An arginine stands on a strand of the target, an N-acetyltransferase from Bacteroidota, where it meets the tail of a helical minibinder. All structures and binding outcomes here come from computer prediction, and none has been measured.

Target sequence: MPNISPPRTPAEWEAYYHLRYAVLRQPWGQPEGSERAEDDAHPTTTHALLLGPDGQALGVGRLHPSADQQGQVRFMAVHPQAQGQGVGRQVLEYLEAAARQQGLTEIVLHARQLAVPFYERLGYAVVAPSHTLFGTVPHFLMRKDL

Starting binder: GPALSGPPFRESYRELRRTFDAYKATTDPGEAFRYRRRLARILEKMMERAARIGGSIDEFVRFHRADSKFMNFLLLQVLAN

Predicted starting complex, target first:
């Protein structure tokens, strides 16, 4: 069974942020550091890391409370070599379990267009068009009741 | 379209600007976290309102000549994957 947990060691944090950058920022020419958020260090933020056998990050994501009883998932990323292996589902399910343990009753996220079918299969529904990141990446606001 | 130029969207944009100014001014991490949550909520409500009339906040920015750099930066800071 895959072992998903928060990053603990400096090497694990490095792998975690590297995958965020490589998947979510680097393809659109964004600078190093653009994958980091000020609230990553907030005590209520939950981080998920799935490590491969070589210590590389295969999947990452985070959850934070965003409104009364609502959580937001951000920074979902799956290593290209791990596509089609259920990694994204496992990371998201870990974050949903953490949300339930915190008493949250719904999750929102802003999905890239190509990821919408993935979230729909996992019980999320599109609420509205969100925004177009970098002028070229449409996003959709999605929600799931827990 | 013309429905996105109405007072509710302009009022939401002004609230967004005021909230962002307060966010920039704070040095307390707890306040900063609460402002980020409020910014996200304002943006999401604008998205939902736009969707009910067949539009999007991207159209609001274009139609109103809202500061697109500000909007893109803010969306990246608080909402984007």
């Amino acid at each position: 069974m895959p072992n998903i947990s928060p990053p603990r060691t400096p090497a694990e944090w490095e792998a975690y942020y590297h995958l965020r950058y490589a998947v979510l920022r680097q393809p659109w020419g964004q600078p190093e550091g653009s994958e980091r958020a000020e609230d990553d260090a907030h005590p209520t933020t939950t981080h998920a890391l799935l490590l491969g056998p070589d210590g590389q990050a295969l999947g990452v994501g985070r959850l934070h409370p965003s409104a009364d009883q609502q959580g937001q998932v951000r920074f979902m990323a799956v290593h290209p070599q791990a596509q089609g292996q259920g990694v994204g589902r496992q990371v998201l399910e870990y974050l949903e379990a953490a949300a339930r343990q915190q008493g949250l009753t719904e999750i929102v996220l802003h999905a890239r267009q190509l990821a919408v079918p993935f979230y729909e299969r996992l019980g999320y529904a599109v609420v509205a068009p969100s925004h177009t990141l970098f002028g070229t990446v449409p996003h959709f606001l999605m929600r799931k009741d827990l | 379209g013309p429905a996105l130029s109405g007072p509710p969207f302009r009022e939401s944009y002004r609230e967004l600007r005021r909230t962002f100014d307060a966010y920039k001014a704070t040095t307390d991490p707890g306040e900063a976290f609460r402002y980020r949550r409020r910014l996200a909520r304002i943006l999401e409500k604008m998205m939902e309102r736009a969707a009910r009339i067949g539009g999007s906040i991207d159209e609001f920015v274009r139609f109103h000549r809202a500061d697109s750099k500000f909007m893109n930066f803010l969306l990246l800071q608080v909402l984007a994957n």

That arginine is the target's R74. Every mutation is in the binder, and each step is compared with the working design, the best one so far.

Problem 1. What does Q77V, in helix 4, do to predicted affinity?

Solution. It decreases sharply, and the model cannot place the binder with confidence. Q77 hydrogen-bonds to target R74 through its backbone. Valine keeps those atoms, but its branching near the main chain may disfavor the local shape.

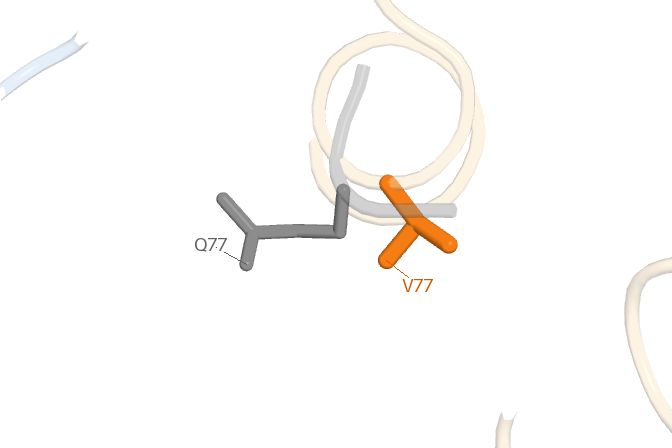
Q77V overlaid on the earlier pose, with no target residue near enough to draw; close-ups show old side chains gray, new ones orange and target residues blue. Each close-up shows one of several predicted models, with close polar atoms joined by dashes; the text follows the consensus of the predictions, so the two can differ.

Problem 2. How does D58E fare in helix 3?

Solution. Predicted affinity falls steeply, leaving no reliable pose. D58 rests against target H131 and hydrogen-bonds to both the side chain and backbone of target T132. Glutamate keeps the charge, so its extra length is the likely trouble.

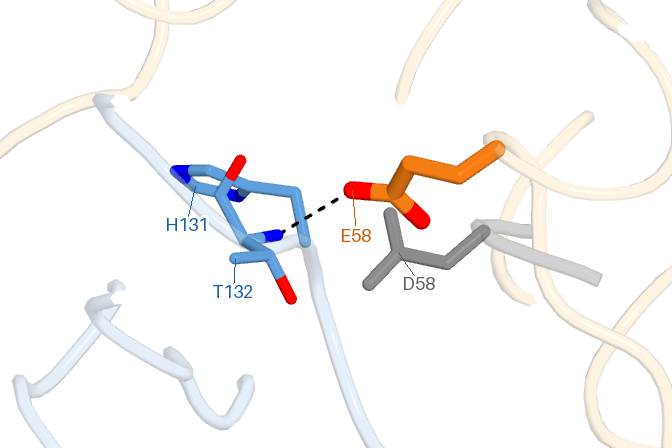
D58E beside target H131 and T132.

Problem 3. What about D58H?

Solution. Predicted affinity again decreases greatly, and the placement is uncertain. Histidine can form hydrogen bonds, but its ring probably cannot reproduce the compact carboxylate's fit against target T132.

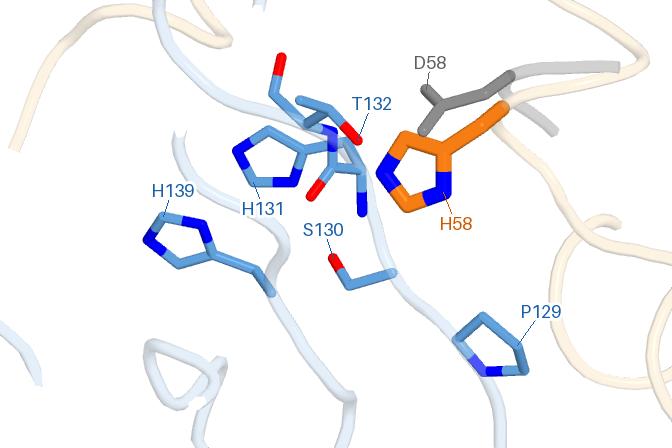
D58H overlaid on the earlier pose, near target S130, H131 and T132.

Problem 4. What follows from L79V, at the end of helix 4?

Solution. A large decrease in predicted affinity follows, with no dependable pose. L79 lies against target H110 while its backbone hydrogen-bonds to target Q72. The shorter valine may not reach the histidine ring.

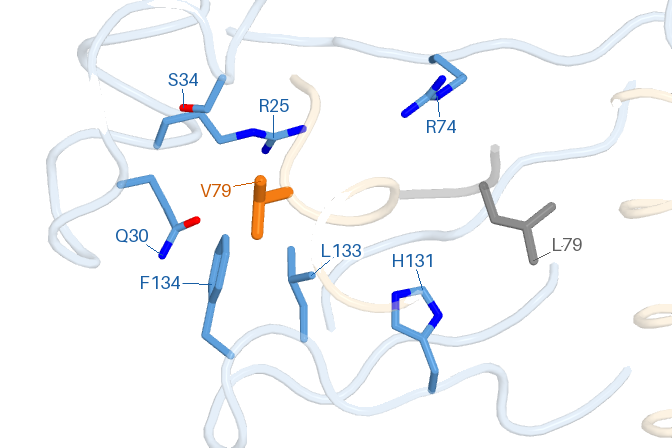
L79V overlaid on the earlier pose, with target R25, R74 and L133.

Problem 5. How does L79E compare with the working design?

Solution. Its predicted affinity is far lower, and its docking unresolved. Glutamate puts a charge where leucine offers target H110 a nonpolar surface, and burying that charge is probably costly.

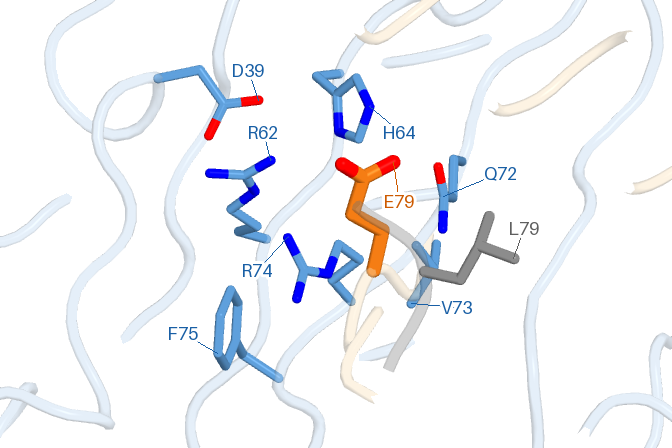
L79E overlaid on the earlier pose, near target Q72, R74 and F75.

Problem 6. And L79M?

Solution. Predicted affinity drops heavily, again without a trustworthy pose. Methionine is nonpolar but unbranched and flexible, which suggests that shape matters beside target H110 as well as hydrophobicity.

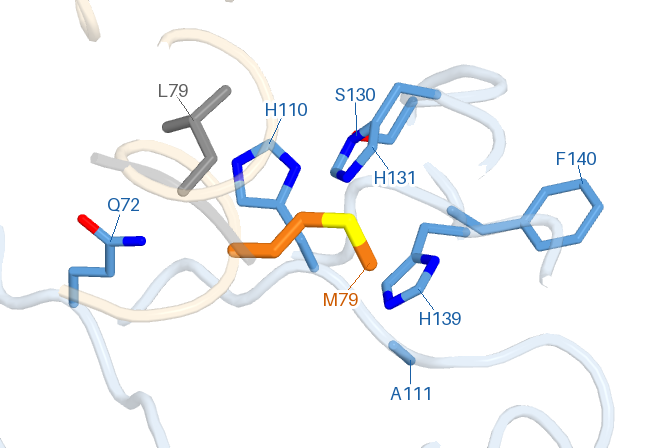
L79M overlaid on the earlier pose, near target Q72, H110 and H139.

Problem 7. What happens with V78A, in helix 4?

Solution. Predicted affinity decreases sharply, and no convincing complex forms. V78 only grazes target Q72 and R74, so its contacts do not explain so large a loss. It may help shape the binder's tail.

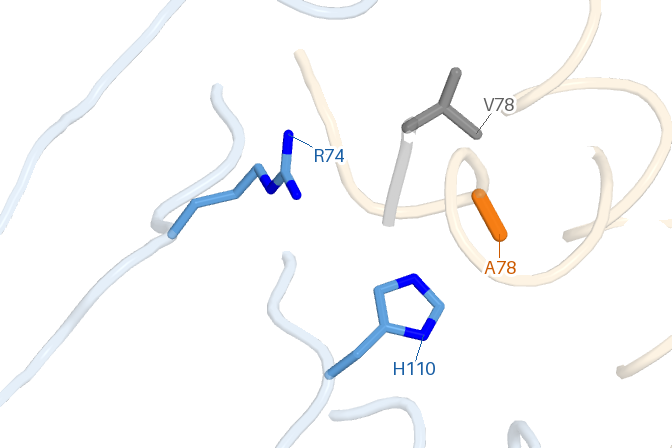
V78A overlaid on the earlier pose, near target R74 and H110.

Problem 8. What is the effect of R36T in helix 2?

Solution. Predicted affinity falls a long way, and the pose is in doubt. R36 leans on target D39 and forms a salt bridge with it, despite the nearby positive charge of target R74. Threonine, short and neutral, removes that repulsion but also the bridge, which apparently matters more.

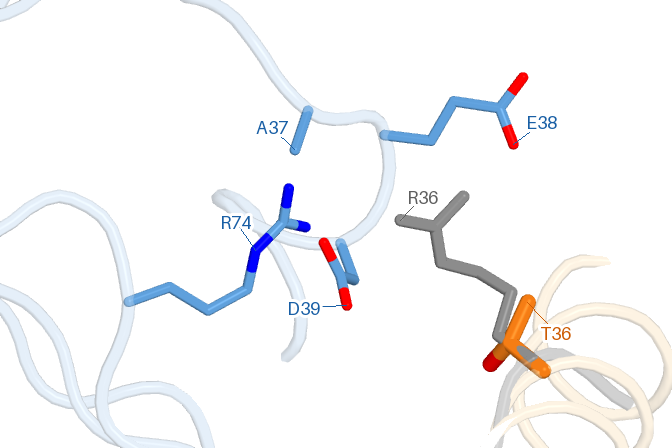
R36T overlaid on the earlier pose, near target E38, D39 and R74.

Problem 9. How does A80Q fare in the terminal loop?

Solution. Predicted affinity decreases. Q80 keeps the backbone hydrogen bond to target R74 but trades alanine's contact with target L133 for H131 and H139.

Elsewhere, binder M47 and A51 pick up target H131 and P129, respectively. However, binder R36 loses its salt bridge to target D39, binder R37 its hydrogen bond to the target's S66 backbone, and binder E44 its packing against target H110. The larger side chain seems to shift helix 2 at a net cost.

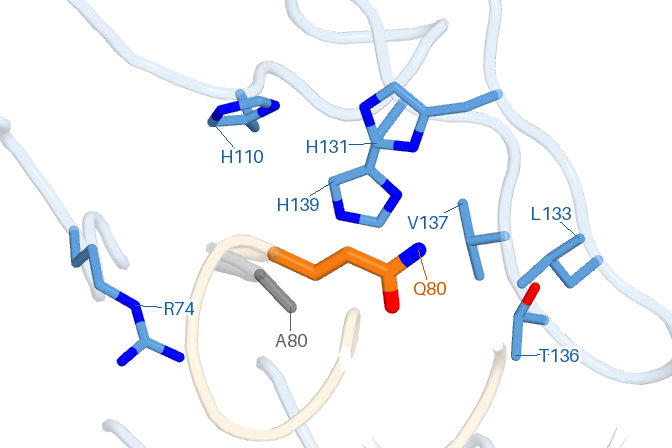
A80Q among target R74, H131, L133 and H139.

Problem 10. What does M47F do in helix 2?

Solution. It decreases predicted affinity greatly, and the binder finds no settled position. M47 fits against target H110 and S130. A rigid ring may crowd a space that flexible methionine can adapt to.

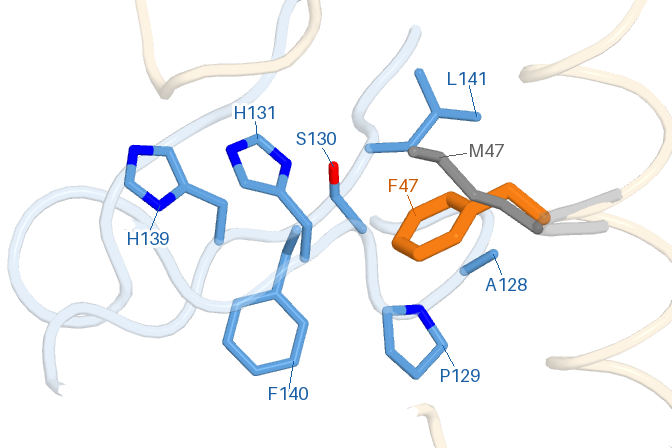
M47F overlaid on the earlier pose, near target S130, H131 and L141.

Problem 11. What comes of A3S, in the binder's first loop?

Solution. Predicted affinity increases greatly, and this becomes the working design. Neither alanine nor serine makes lasting contact with the target, and binder R37 even loses its hydrogen bond to the target's S66 backbone. The contacts do not explain the gain.

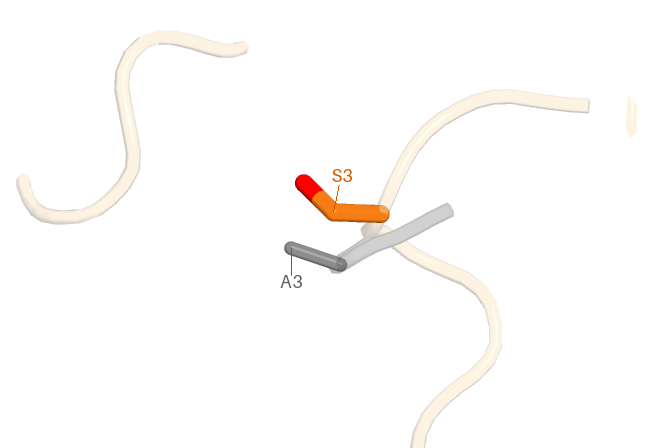
A3S, with no target residue near enough to draw.

Problem 12. With S3 in place, how does F33T fare in helix 2?

Solution. Predicted affinity decreases steeply, with no credible pose. F33 lays its ring against D39 and H42 in a target loop. Small, polar threonine probably cannot cover that surface.

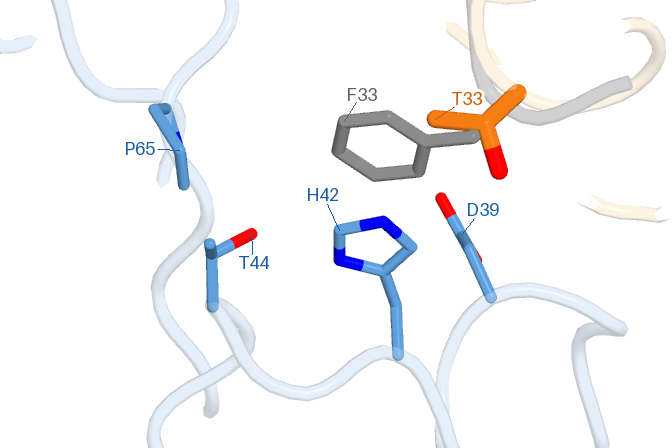
F33T overlaid on the earlier pose, near target D39, H42 and P65.

Problem 13. What does L75F do in helix 4?

Solution. Predicted affinity increases, and the mutation joins A3S in the working design. Leucine packs only against target H131, whereas phenylalanine also reaches target H110, L133 and H139. Its broad ring plausibly fills this histidine-rich patch better. Binder D58 and N72 also gain hydrogen bonds to target H131, and binder R37 regains its bond to the target's S66 backbone.

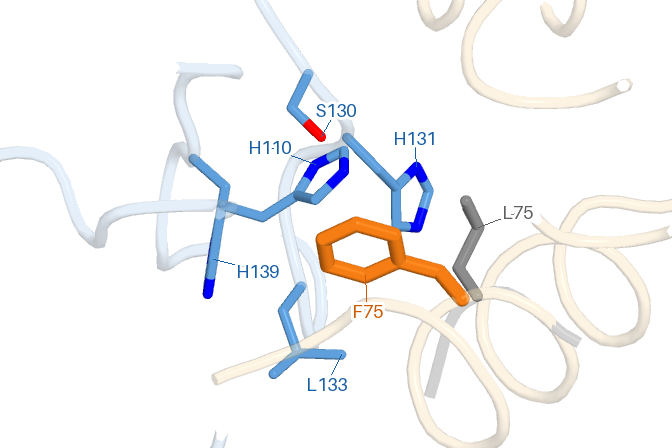
L75F among target H110, H131, L133 and H139.

Problem 14. On this background, what follows from D58L in helix 3?

Solution. Predicted affinity plunges, and the model gives no firm placement. D58 now hydrogen-bonds to both target H131 and T132, which leucine's side chain cannot do. Together with the glutamate and histidine results, this suggests a need for aspartate's short reach and polarity combined.

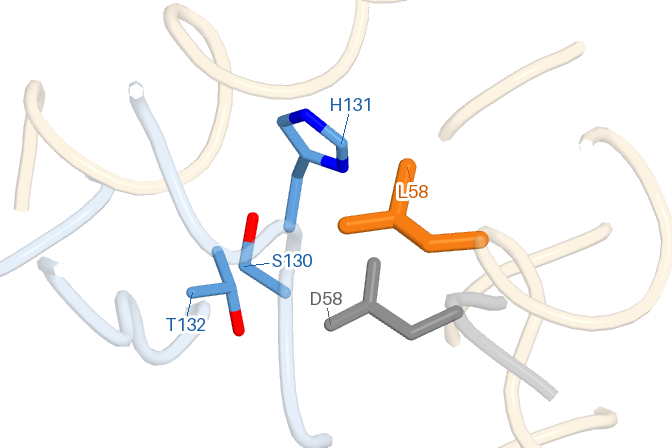
D58L overlaid on the earlier pose, near target S130, H131 and T132.

Problem 15. How does H64S fare in helix 3?

Solution. Predicted affinity is essentially unchanged, so the working design keeps H64. Neither side chain consistently touches the target, which probably explains the tolerance.

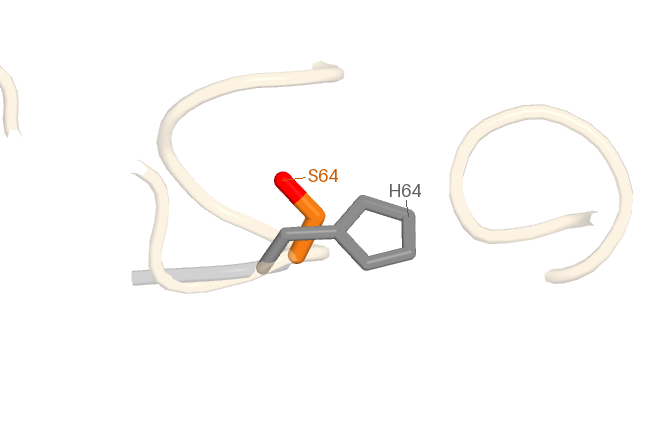
H64S, with no target residue near enough to draw.

Problem 16. What is the effect of M71F in helix 4?

Solution. Predicted affinity holds about level, and the mutation is not kept. Both side chains merely brush target H131, so the ring adds no real packing. Binder R37 loses its hydrogen bond to the target's S66 backbone, at no evident cost.

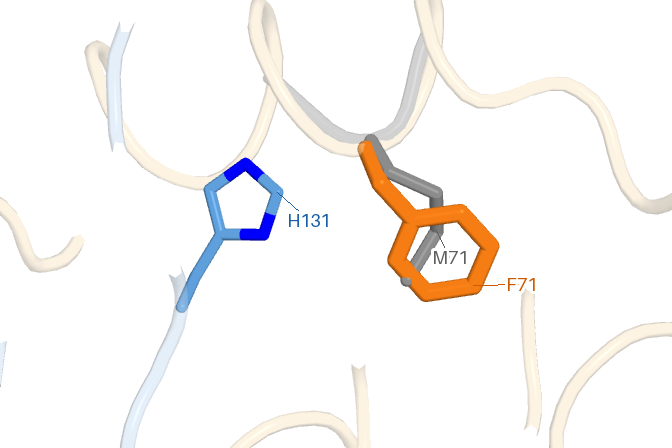
M71F beside target H131.

Problem 17. What does L79F do at the end of helix 4?

Solution. Predicted affinity decreases, so leucine stays. F79 preserves the backbone hydrogen bond to target Q72 and the packing against target H110. Elsewhere, binder E48 gains a salt bridge to target R143, and binder R36 moves clear of the like charge of target R74. But binder E44 loses its hydrogen bond to target H110, and binder R37 its bond to the target's S66 backbone. The bulkier ring may disturb how helix 2 sits.

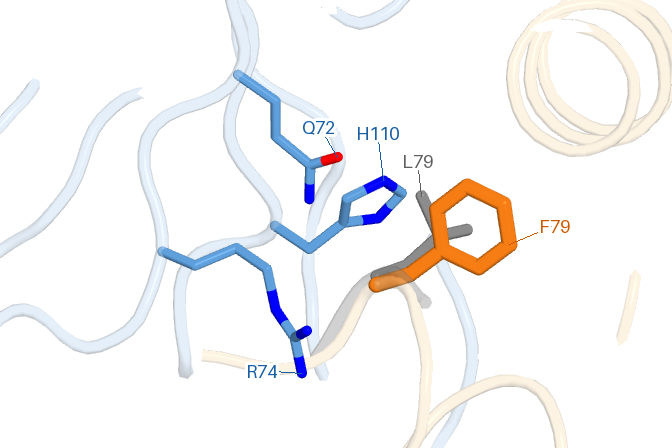
L79F beside target Q72, R74 and H110.

The best design overall carries A3S and L75F. Its predicted affinity is far above that of the start, and its interface is modelled with confidence.

Final binder: GPSLSGPPFRESYRELRRTFDAYKATTDPGEAFRYRRRLARILEKMMERAARIGGSIDEFVRFHRADSKFMNFLFLQVLAN

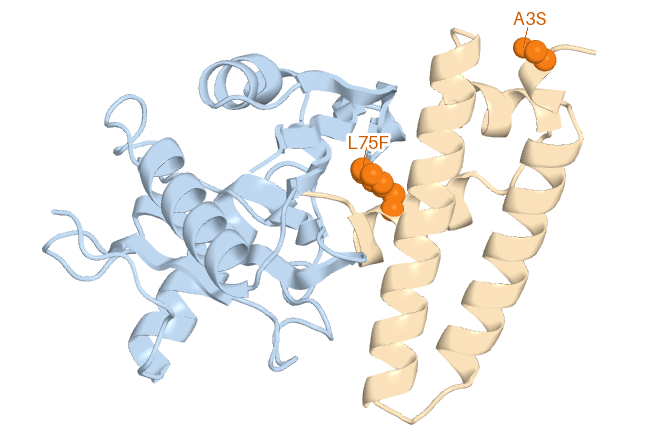
The final complex, with the target pale blue, the binder pale orange and the changed side chains as orange spheres.

The predictions favor a binder whose tail, from L76 to N81, hydrogen-bonds through its backbone to target R25, Q72 and R74. Within that tail they favor glutamine at 77, valine at 78, leucine at 79 and a small alanine at 80. They also favor an aromatic ring at binder position 75, among target H110, H131, L133 and H139, and a short aspartate at binder position 58, facing target H131 and T132.

Along binder helix 2, the preferred side chains are a large ring at 33 against target H42, a long positive residue at 36 for target E38 and D39, and flexible methionine at 47 against target H110 and S130. Serine is favored at binder position 3, for reasons the interface does not reveal, while positions 64 and 71 tolerate the swaps tried. The changes to avoid, by these predictions, are added bulk at 47, 79 or 80, smaller side chains at 33, 36 or 78, and even conservative replacements of D58 or L79.